# Substitutions in a minibinder against a Ruminobacter phosphoribosyltransferase

An arginine on a helix of this Ruminobacter phosphoribosyltransferase offers a binder both a positive charge and a long side chain to pack against. Beside it lies a patch of aromatic and aliphatic residues with a charged border. A helical minibinder of 78 residues was modelled against this site. Every structure and outcome described here was computed, and none rests on a binding measurement.

Target sequence: MITAKEKIYPAGTVNYFFDYYSNACERYYILSSVDRRFKNALWKFKDGTACPDRDRLIEILVEYLKDIPNINDGSWSVFCIPASSEEKNIRRYTDLINRLKAVLPNVCFLNDHVKFTGTKEQKHTTANRPNINACSHIKLTQSISRPNVVIIDDIVTKGEAMMDAKRFLSAKGAKHFKFVALGKNFYAMENQLKKCA

Starting binder: GAEEREFWKFLFDYLLHKFRKALRMGRSAEELRQLLKLMRVLVKYLERRPDPSLRELGREARAKLEEAEREFREAMAQ

Here is the predicted structure of the unmutated complex.
């Protein structure tokens, strides 16, 4: 049996709905039709491409946020972890944010206060070098007066993007964080998978 | 329609499987509670759908969720 270790999420516990199997992982793992359906829906979400399964992913995210206790009491903000460019960010998140605004009128959508200062720099993967910060290509135009933030991402991997976002927002005044993603990258024991392939 | 019902059933069954696996593996109470919460969000969503087929799926899923919640309470009582 393949299991993930507790330390995958350094920013804290992250709620996610399904496992995400990267193209590299598919060299060693045959996806079920269910896993492929979720992967395809996730890619439609990332691209902003209309399809019914993408809409369903948006719907369940909306319902997740609506279920957060006191979400609409004026003490909450929402932050979607920025895509690599402003164009991609708009395509990915506009529909989700619009749907959330329709049902959560007292939530502050921090993405409305984000300016892109460039395109996210490519990650450096060499040992002992830090990864590029997930928020390095943006700034917030305002301090955050509300203590609570829901941080949303499409895929959580090692939790570094969530940690980067937590630090970025804490520096602007945020105090408490909830994390949600559509999917979590599958980390199965790579050595065992390679042996089986 | 039927393909929509299938999508939501796949998601619920996936979350239930993850919960039961996490329970067997002795994962933390916090992780178990979060999986139960995700299942509860989905069940509540389905129970409110205009489509009677989706509401029926929600009722079936709620029965399974209640069983999972009992399993959680029993594990925590140990």
């Amino acid at each position: 049996m393949i299991t993930a270790k507790e330390k995958i999420y350094p920013a804290g516990t992250v709620n996610y709905f399904f496992d995400y199997y990267s193209n590299a992982c598919e060299r060693y793992y045959i996806l079920s039709s269910v896993d492929r359906r979720f992967k395809n829906a996730l890619w439609k979400f990332k691209d902003g491409t209309a399809c019914p399964d993408r809409d369903r992913l948006i719907e369940i995210l909306v319902e997740y946020l609506k279920d957060i206790p006191n979400i609409n009491d004026g003490s909450w903000s929402v932050f979607c972890i920025p895509a690599s460019s402003e164009e991609k960010n708009i395509r990915r998140y506009t529909d989700l944010i619009n749907r959330l605004k329709a049902v959560l009128p007292n939530v502050c959508f921090l993405n409305d206060h984000v300016k892109f200062t460039g395109t996210k720099e490519q990650k450096h993967t060499t040992a002992n070098r830090p990864n590029i910060n997930a928020c390095s290509h943006i700034k917030l135009t305002q301090s955050i007066s509300r203590p609570n933030v829901v941080i949303i991402d499409d895929i959580v991997t090692k939790g570094e993007a969530m940690m980067d976002a937590k630090r970025f927002l804490s520096a602007k005044g945020a105090k408490h964080f909830k994390f949600v993603a559509l999917g979590k990258n599958f980390y199965a024991m790579e050595n065992q998978l390679k042996k089986c392939a | 329609g039927a393909e929509e019902r299938e999508f939501w059933k796949f998601l619920f069954d996936y979350l239930l499987h993850k919960f039961r696996k996490a329970l067997r593996m002795g994962r933390s109470a916090e992780e178990l509670r979060q999986l139960l919460k995700l299942m509860r969000v989905l069940v509540k969503y389905l129970e409110r759908r205009p489509d009677p087929s989706l509401r029926e799926l929600g009722r079936e899923a709620r029965a399974k969720l209640e069983e999972a919640e009992r399993e959680f309470r029993e594990a925590m009582a140990q």

A script chose the substitutions. Each variant was built on the best design so far, the incumbent, and compared with it. All substitutions were in the binder.

## F7→Y + L15→I

Both positions lay on the binder's first helix, where F7 packed against target R37, F38, D53 and R56, and L15 against target F17. Predicted affinity fell sharply, and no reliable binding arrangement emerged. Tyrosine's hydroxyl may have been hard to accommodate, or the branched isoleucine may have disturbed the helix. The starting design remained the incumbent.

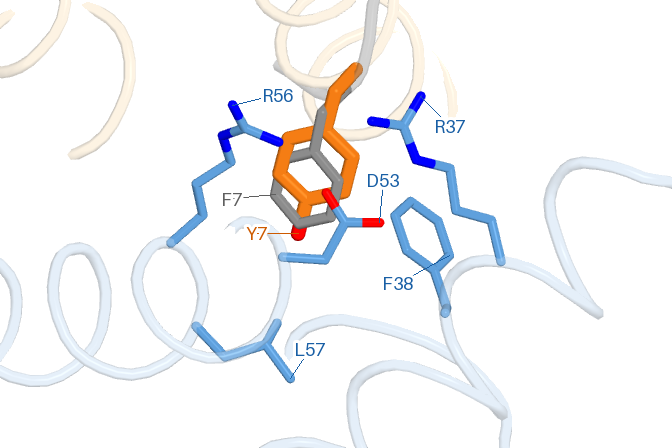
F7→Y overlaid on the incumbent's pose near target R37, F38, D53 and R56, with the old side chain gray, the new one orange and target residues blue. Throughout, dashed lines are the polar contacts of just the one model drawn; the text counts only contacts that most of the models share.

## L11→F + R24→H

L11 rested on target F17 and F38, while R24, further along the first helix, had no lasting contact. The variant was far inferior by the score and was discarded. Its position on the target was uncertain, so the contacts could not explain the loss or assign it to either substitution.

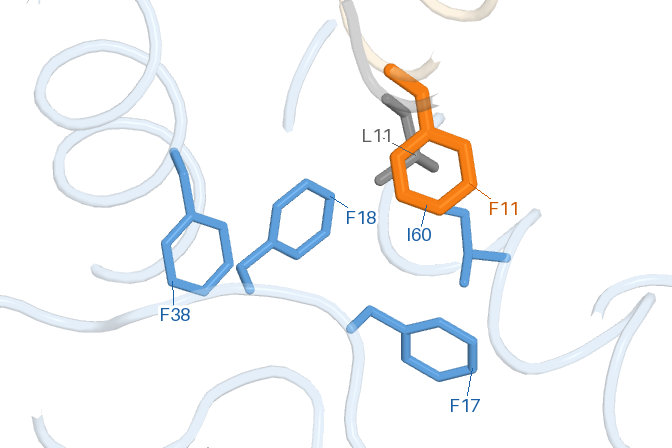
L11→F among target F17, F18, F38 and I60.

## E3→L + E6→I + F7→I + K37→S

Binder E3 formed salt bridges with target R37 and R56, and binder E6 with R37. F7 packed beside them, and K37, on the second helix, lay near the like charge of target K178. A large fall in predicted affinity followed, with no dependable pose. Removing both acids and the aromatic ring probably cost more than any relief of repulsion could repay.

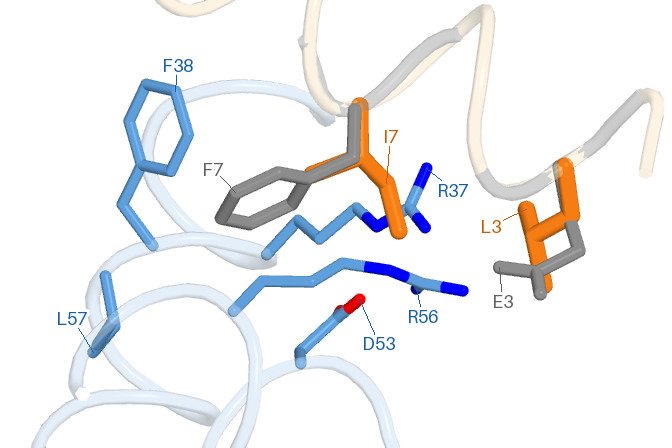
F7→I and E3→L placed on the incumbent's pose beside target R37, F38, D53 and R56.

## F7→W + L38→G

The ring of F7 reached target R37, F38, D53 and R56, and L38 on the second helix covered target F17 and Y64. This variant proved much inferior by the score. The binder adopted a different pose, in which W7 kept only D53 and R56, and G38 merely grazed target T3. Tryptophan may have been too bulky, while glycine removed a hydrophobic side chain and tends to weaken helices.

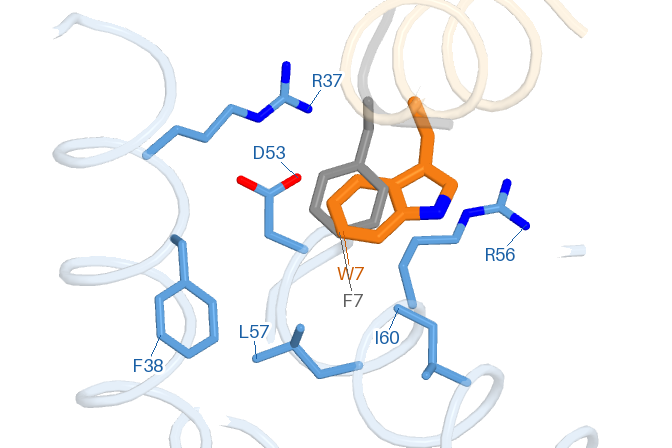
F7→W with target R37, F38, D53, R56 and I60.

## Q34→H + Y45→F

On the second helix, Q34 lay against target T13 and N15, while Y45 hydrogen-bonded to target E59 and packed on E59 and E63. Predicted affinity was essentially unchanged, and the incumbent stayed. H34 made a hydrogen bond to N15, and F45 kept its packing without the bond to E59. Binder E3 also lost both its salt bridge to target R56 and its unfavorable approach to D53. Small gains and losses may have cancelled.

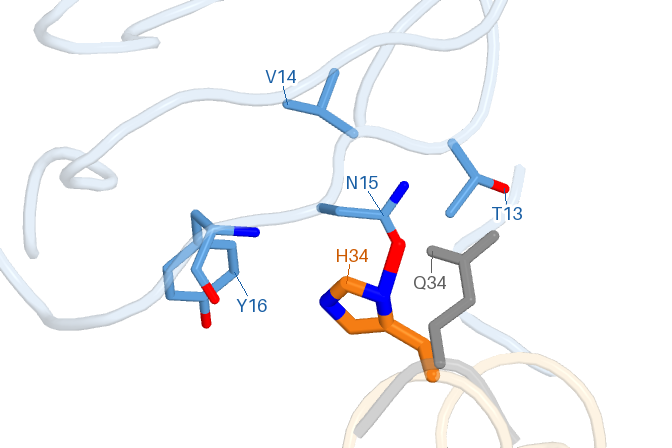
Q34→H beside target T13, V14, N15 and Y16.

## F7→Y + L42→I

Here the replacement of F7, which lay between target R37 and R56, was paired with that of L42, which touched target I60. Predicted affinity again fell steeply, and the binder could not be placed reliably. The repeated loss with Y7 cast suspicion on its hydroxyl, although it was not tested alone.

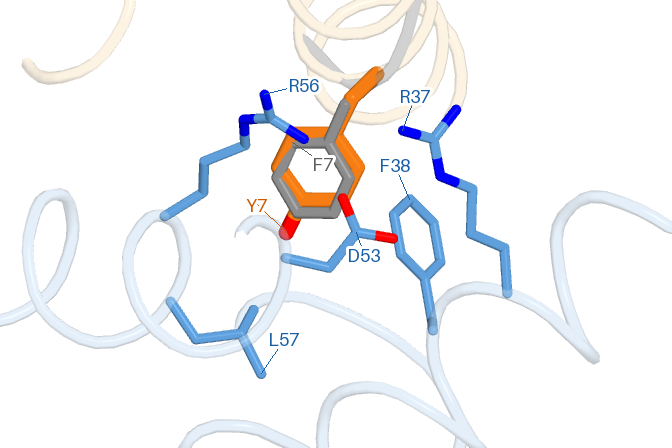
F7→Y superimposed on the incumbent's pose, with target R37, F38, D53, R56 and L57.

## E3→R + F10→Y + L11→Y + R24→M

E3 paired with target R37 and R56, F10 packed on target V34, and L11 met target F17 and F38. R24 had no stable partner. By the score the variant was far inferior, and its pose was unresolved. R3 would have faced two arginines, and Y11 would have brought a hydroxyl to a nonpolar patch, either of which could have been costly.

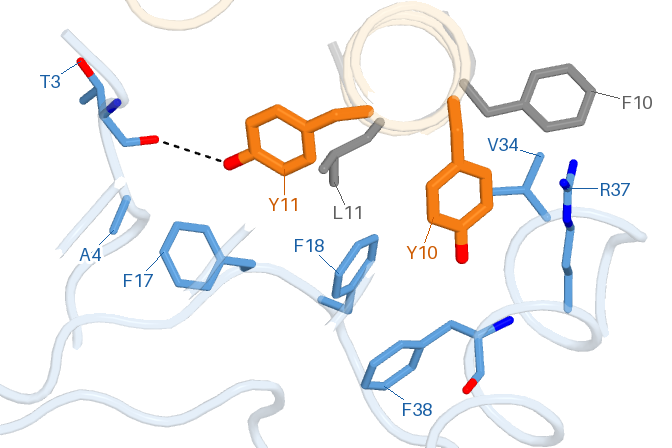
L11→Y and F10→Y near target F17, F18, V34, R37 and F38.

## E6→R + W8→M + L11→A + K21→P

Binder E6 was salt-bridged to target R37, W8 lay on target R56 and I60, and L11 on target F17 and F38. K21 made no regular contact. The combination lowered predicted affinity greatly and left no credible pose. Plausible causes included the reversed charge, the smaller hydrophobic side chains and a proline within the first helix.

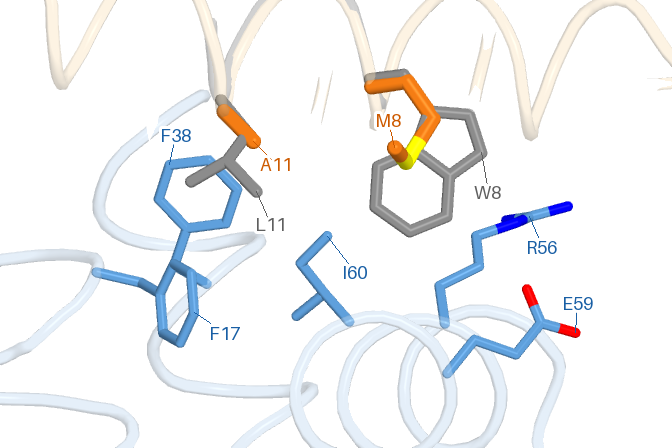
W8→M and L11→A mapped onto the incumbent's pose, with target F17, F38, R56 and I60.

## E4→Q + F7→D + W8→Y + V41→L

E4, F7 and W8 all touched target R56, with F7 also reaching F38 and W8 reaching I60. V41 packed on target E63, Y64 and D67. The result was much inferior by the score, without a settled pose. D7 was a likely contributor, since it replaced a packed ring with a small acid close to target D53.

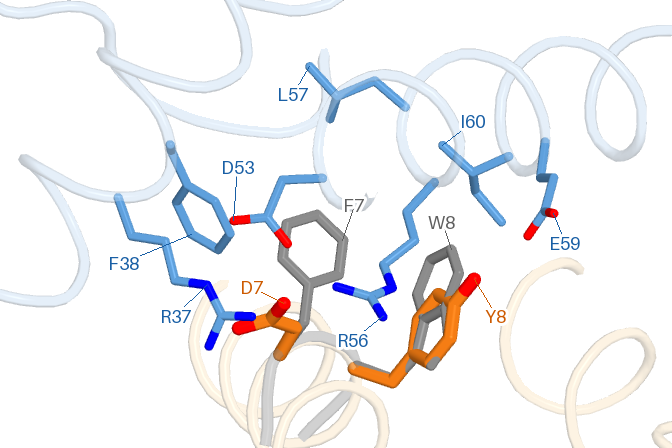
F7→D and W8→Y on the incumbent's pose, near target F38, D53, R56 and I60.

## E3→H + E4→M + K21→R + R27→Y

E3 and E4 both met target R56, and E3 also bonded to target R37. K21 had no consistent contact, and R27, in the connecting loop, only brushed target T3 and A4. Predicted affinity dropped far below the incumbent's. No pose was trustworthy, but the loss of two acids near the target's arginines offered one explanation.

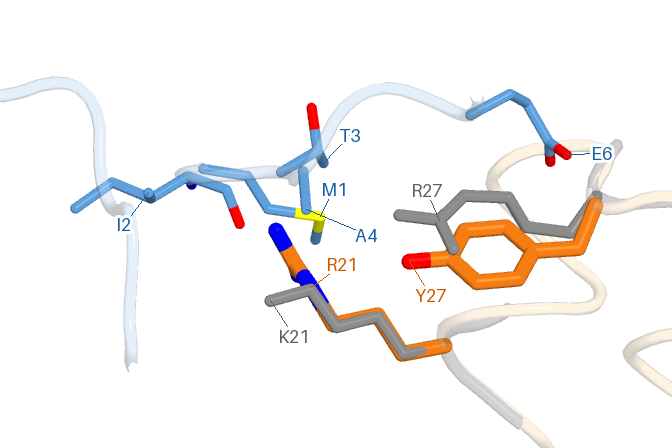
R27→Y and K21→R overlaid on the incumbent's pose beside target M1, I2, T3, A4 and E6.

## E3→I + E4→D

E3 supplied salt bridges to target R37 and R56, while E4 packed on R56 near the like charge of target E59. The pair was far inferior by the score and gave no convincing complex. Isoleucine cannot form salt bridges, aspartate has less reach than glutamate, and both are poorer helix formers, so contacts and local structure may both have suffered.

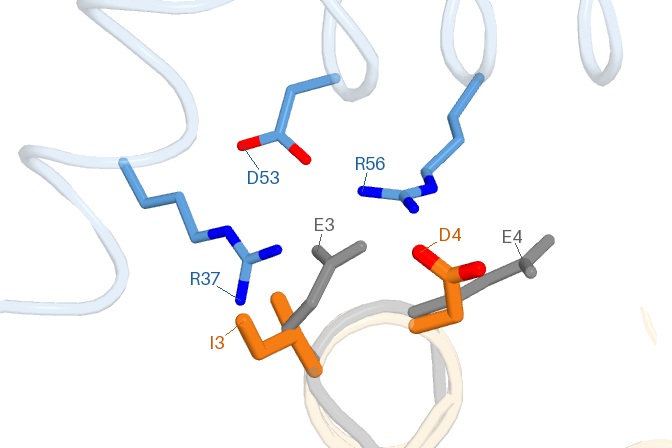
E3→I and E4→D placed on the incumbent's pose, with target R37, D53 and R56.

## L38→N + V41→E

L38 and V41 both packed on target Y64, with L38 extending to F17 and V41 to E63 and D67. Predicted affinity fell heavily, and the binder's placement became uncertain. Polar groups probably suited this packing surface poorly, especially an acid between two target acids. The starting design was still the incumbent.

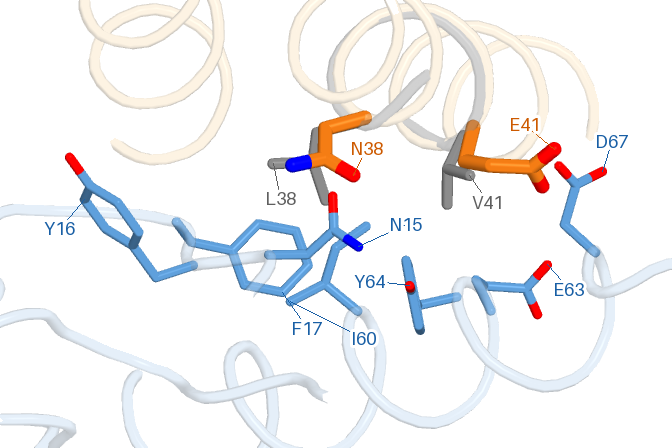
L38→N and V41→E superimposed on the incumbent's pose near target F17, E63, Y64 and D67.

## L11→F + S28→P + E31→F + Q34→H

L11 lay on target F17 and F38. S28 in the loop and E31 on the second helix scarcely reached target E6, and Q34 packed on target T13 and N15. Predicted affinity rose clearly, and this variant became the incumbent with all four substitutions.

F11 kept both aromatic partners and added target I60. P28 packed on target E6, and F31 on target Y16. H34 packed on target N15 and Y64 and hydrogen-bonded to N15 and the backbone of Y16, while binder E3 lost its salt bridge to target R56. Broader hydrophobic coverage plausibly drove the gain, but no single substitution could be credited. F11 had earlier accompanied a large loss and H34 no change, so their value may have depended on their companions.

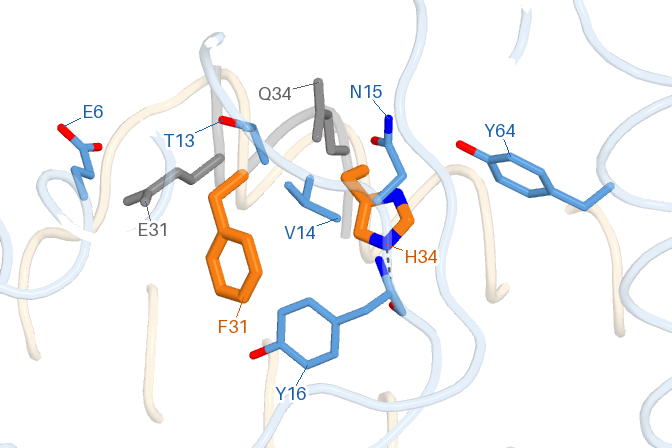
Q34→H and E31→F with target E6, N15, Y16 and Y64.

## E4→D + Y14→H + K18→F + K37→R

In the new incumbent, E4 touched target R56, and Y14 packed on target F18 and F38 while hydrogen-bonding to D19. K18 bonded to target Y16 and D19, and K37 lay on target Y64 and D67. The variant was greatly inferior by the score and could not be docked with confidence. Changing Y14 and K18 together probably dismantled the polar contacts around D19.

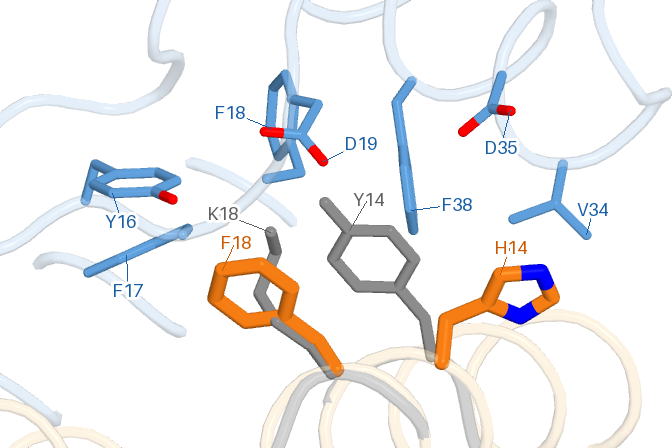
Y14→H and K18→F on the incumbent's pose, near target Y16, F18, D19 and F38.

## E3→Y + G26→E

E3 now held only a backbone hydrogen bond to target R37, and G26 in the loop just skimmed target I2. There was a large fall in predicted affinity, with no reliable pose. These sparse contacts did not explain it, although the loop may have needed a backbone conformation that glycine adopts most easily.

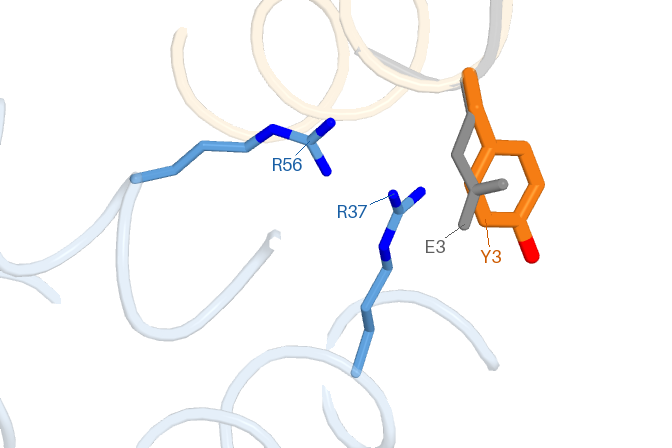
E3→Y mapped onto the incumbent's pose beside target R37 and R56.

## Y14→F + L42→E

Y14 packed on target F18 and F38 and hydrogen-bonded to both the side chain and backbone of D19. L42 rested on target I60. This pair was far inferior by the score, and no well-defined complex was obtained. Phenylalanine lacked the hydroxyl for bonding to D19, and glutamate would have set a charge against isoleucine, so either could have been responsible.

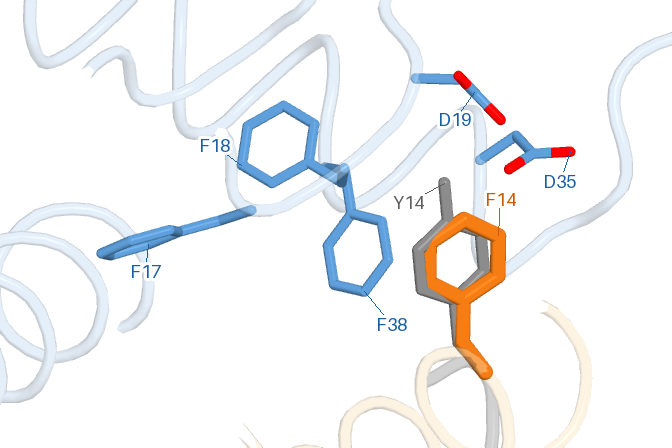
Y14→F overlaid on the incumbent's pose, with target F17, F18, D19 and F38.

## W8→F + F10→Q

W8 packed on target R56 and I60, and F10 on target V34. Predicted affinity rose plainly, and both substitutions were carried into a new incumbent. F8 preserved the same contacts with a smaller ring, while Q10 kept V34 and added a hydrogen bond to target R37. Binder E6 lost its salt bridge to R37, but L38 regained packing on target Y64 and Y45 reached target I60. The smaller ring may have let the second helix settle closer, and an amide may have suited the arginine's surroundings, though the two effects were not separated.

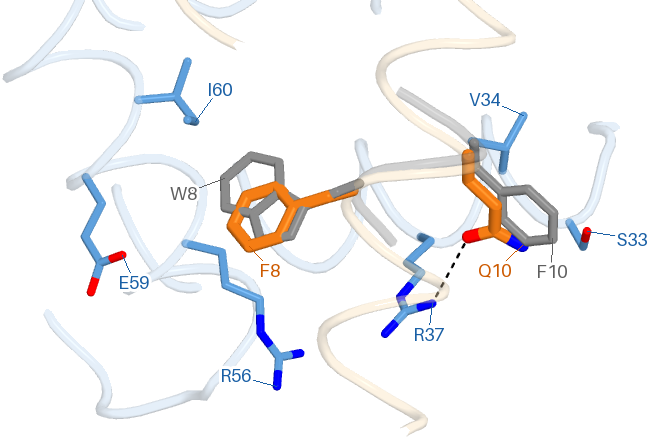
W8→F and F10→Q among target V34, R37, R56 and I60.

## F7→Y + F8→V + F31→Y + Y45→L

F7 packed on target R37, F38, D53 and R56, F8 on R56 and I60, and F31 on Y16. Y45 bonded to target E59 and covered I60 and E63. Predicted affinity fell a long way, no pose was secure, and the incumbent stood. Besides reintroducing Y7, the variant removed two rings from around I60, which probably thinned the packing there.

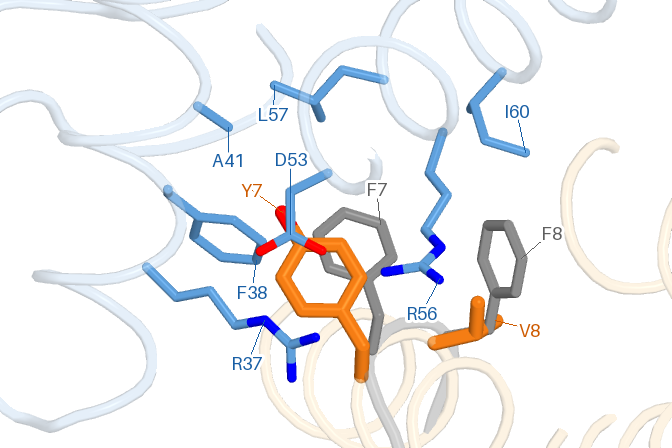
F7→Y and F8→V placed on the incumbent's pose near target R37, F38, D53, R56 and I60.

## The resulting design

The best design carried W8→F + F10→Q + L11→F + S28→P + E31→F + Q34→H. It was far superior to the start by the score, and its interface was predicted with confidence.

Final binder: GAEEREFFKQFFDYLLHKFRKALRMGRPAEFLRHLLKLMRVLVKYLERRPDPSLRELGREARAKLEEAEREFREAMAQ

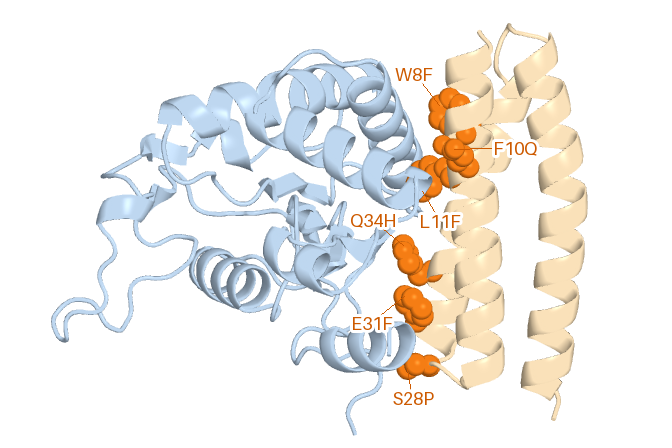
The final complex, with the target pale blue, the binder pale orange and side chains that differ from the start as orange spheres.

## What the target wants from a binder

The predictions favored a hydrophobic center covering target F17, F38, I60 and Y64. The binder supplied it through phenylalanines at 7, 8 and 11 and aliphatic side chains at L38, V41 and L42, with F31 extending the packing to target Y16. Every variant that replaced F7 fared much worse, although each also carried other changes.

Around this center, the models favored matched polar partners. Binder E3 and Q10 engaged target R37, Y14 and K18 engaged target D19, and H34 bonded to target N15, Y16 and Y64. Binder K44, Y45 and R48 met the target acids D67, E59 and E63, respectively.

The predictions argued against replacing F7, E3 or Y14, placing polar or charged side chains at 38, 41 or 42, setting positive charges opposite target R37, and putting glycine or proline within the helices. Because substitutions were always tested in groups, these preferences remain inferences about the individual positions.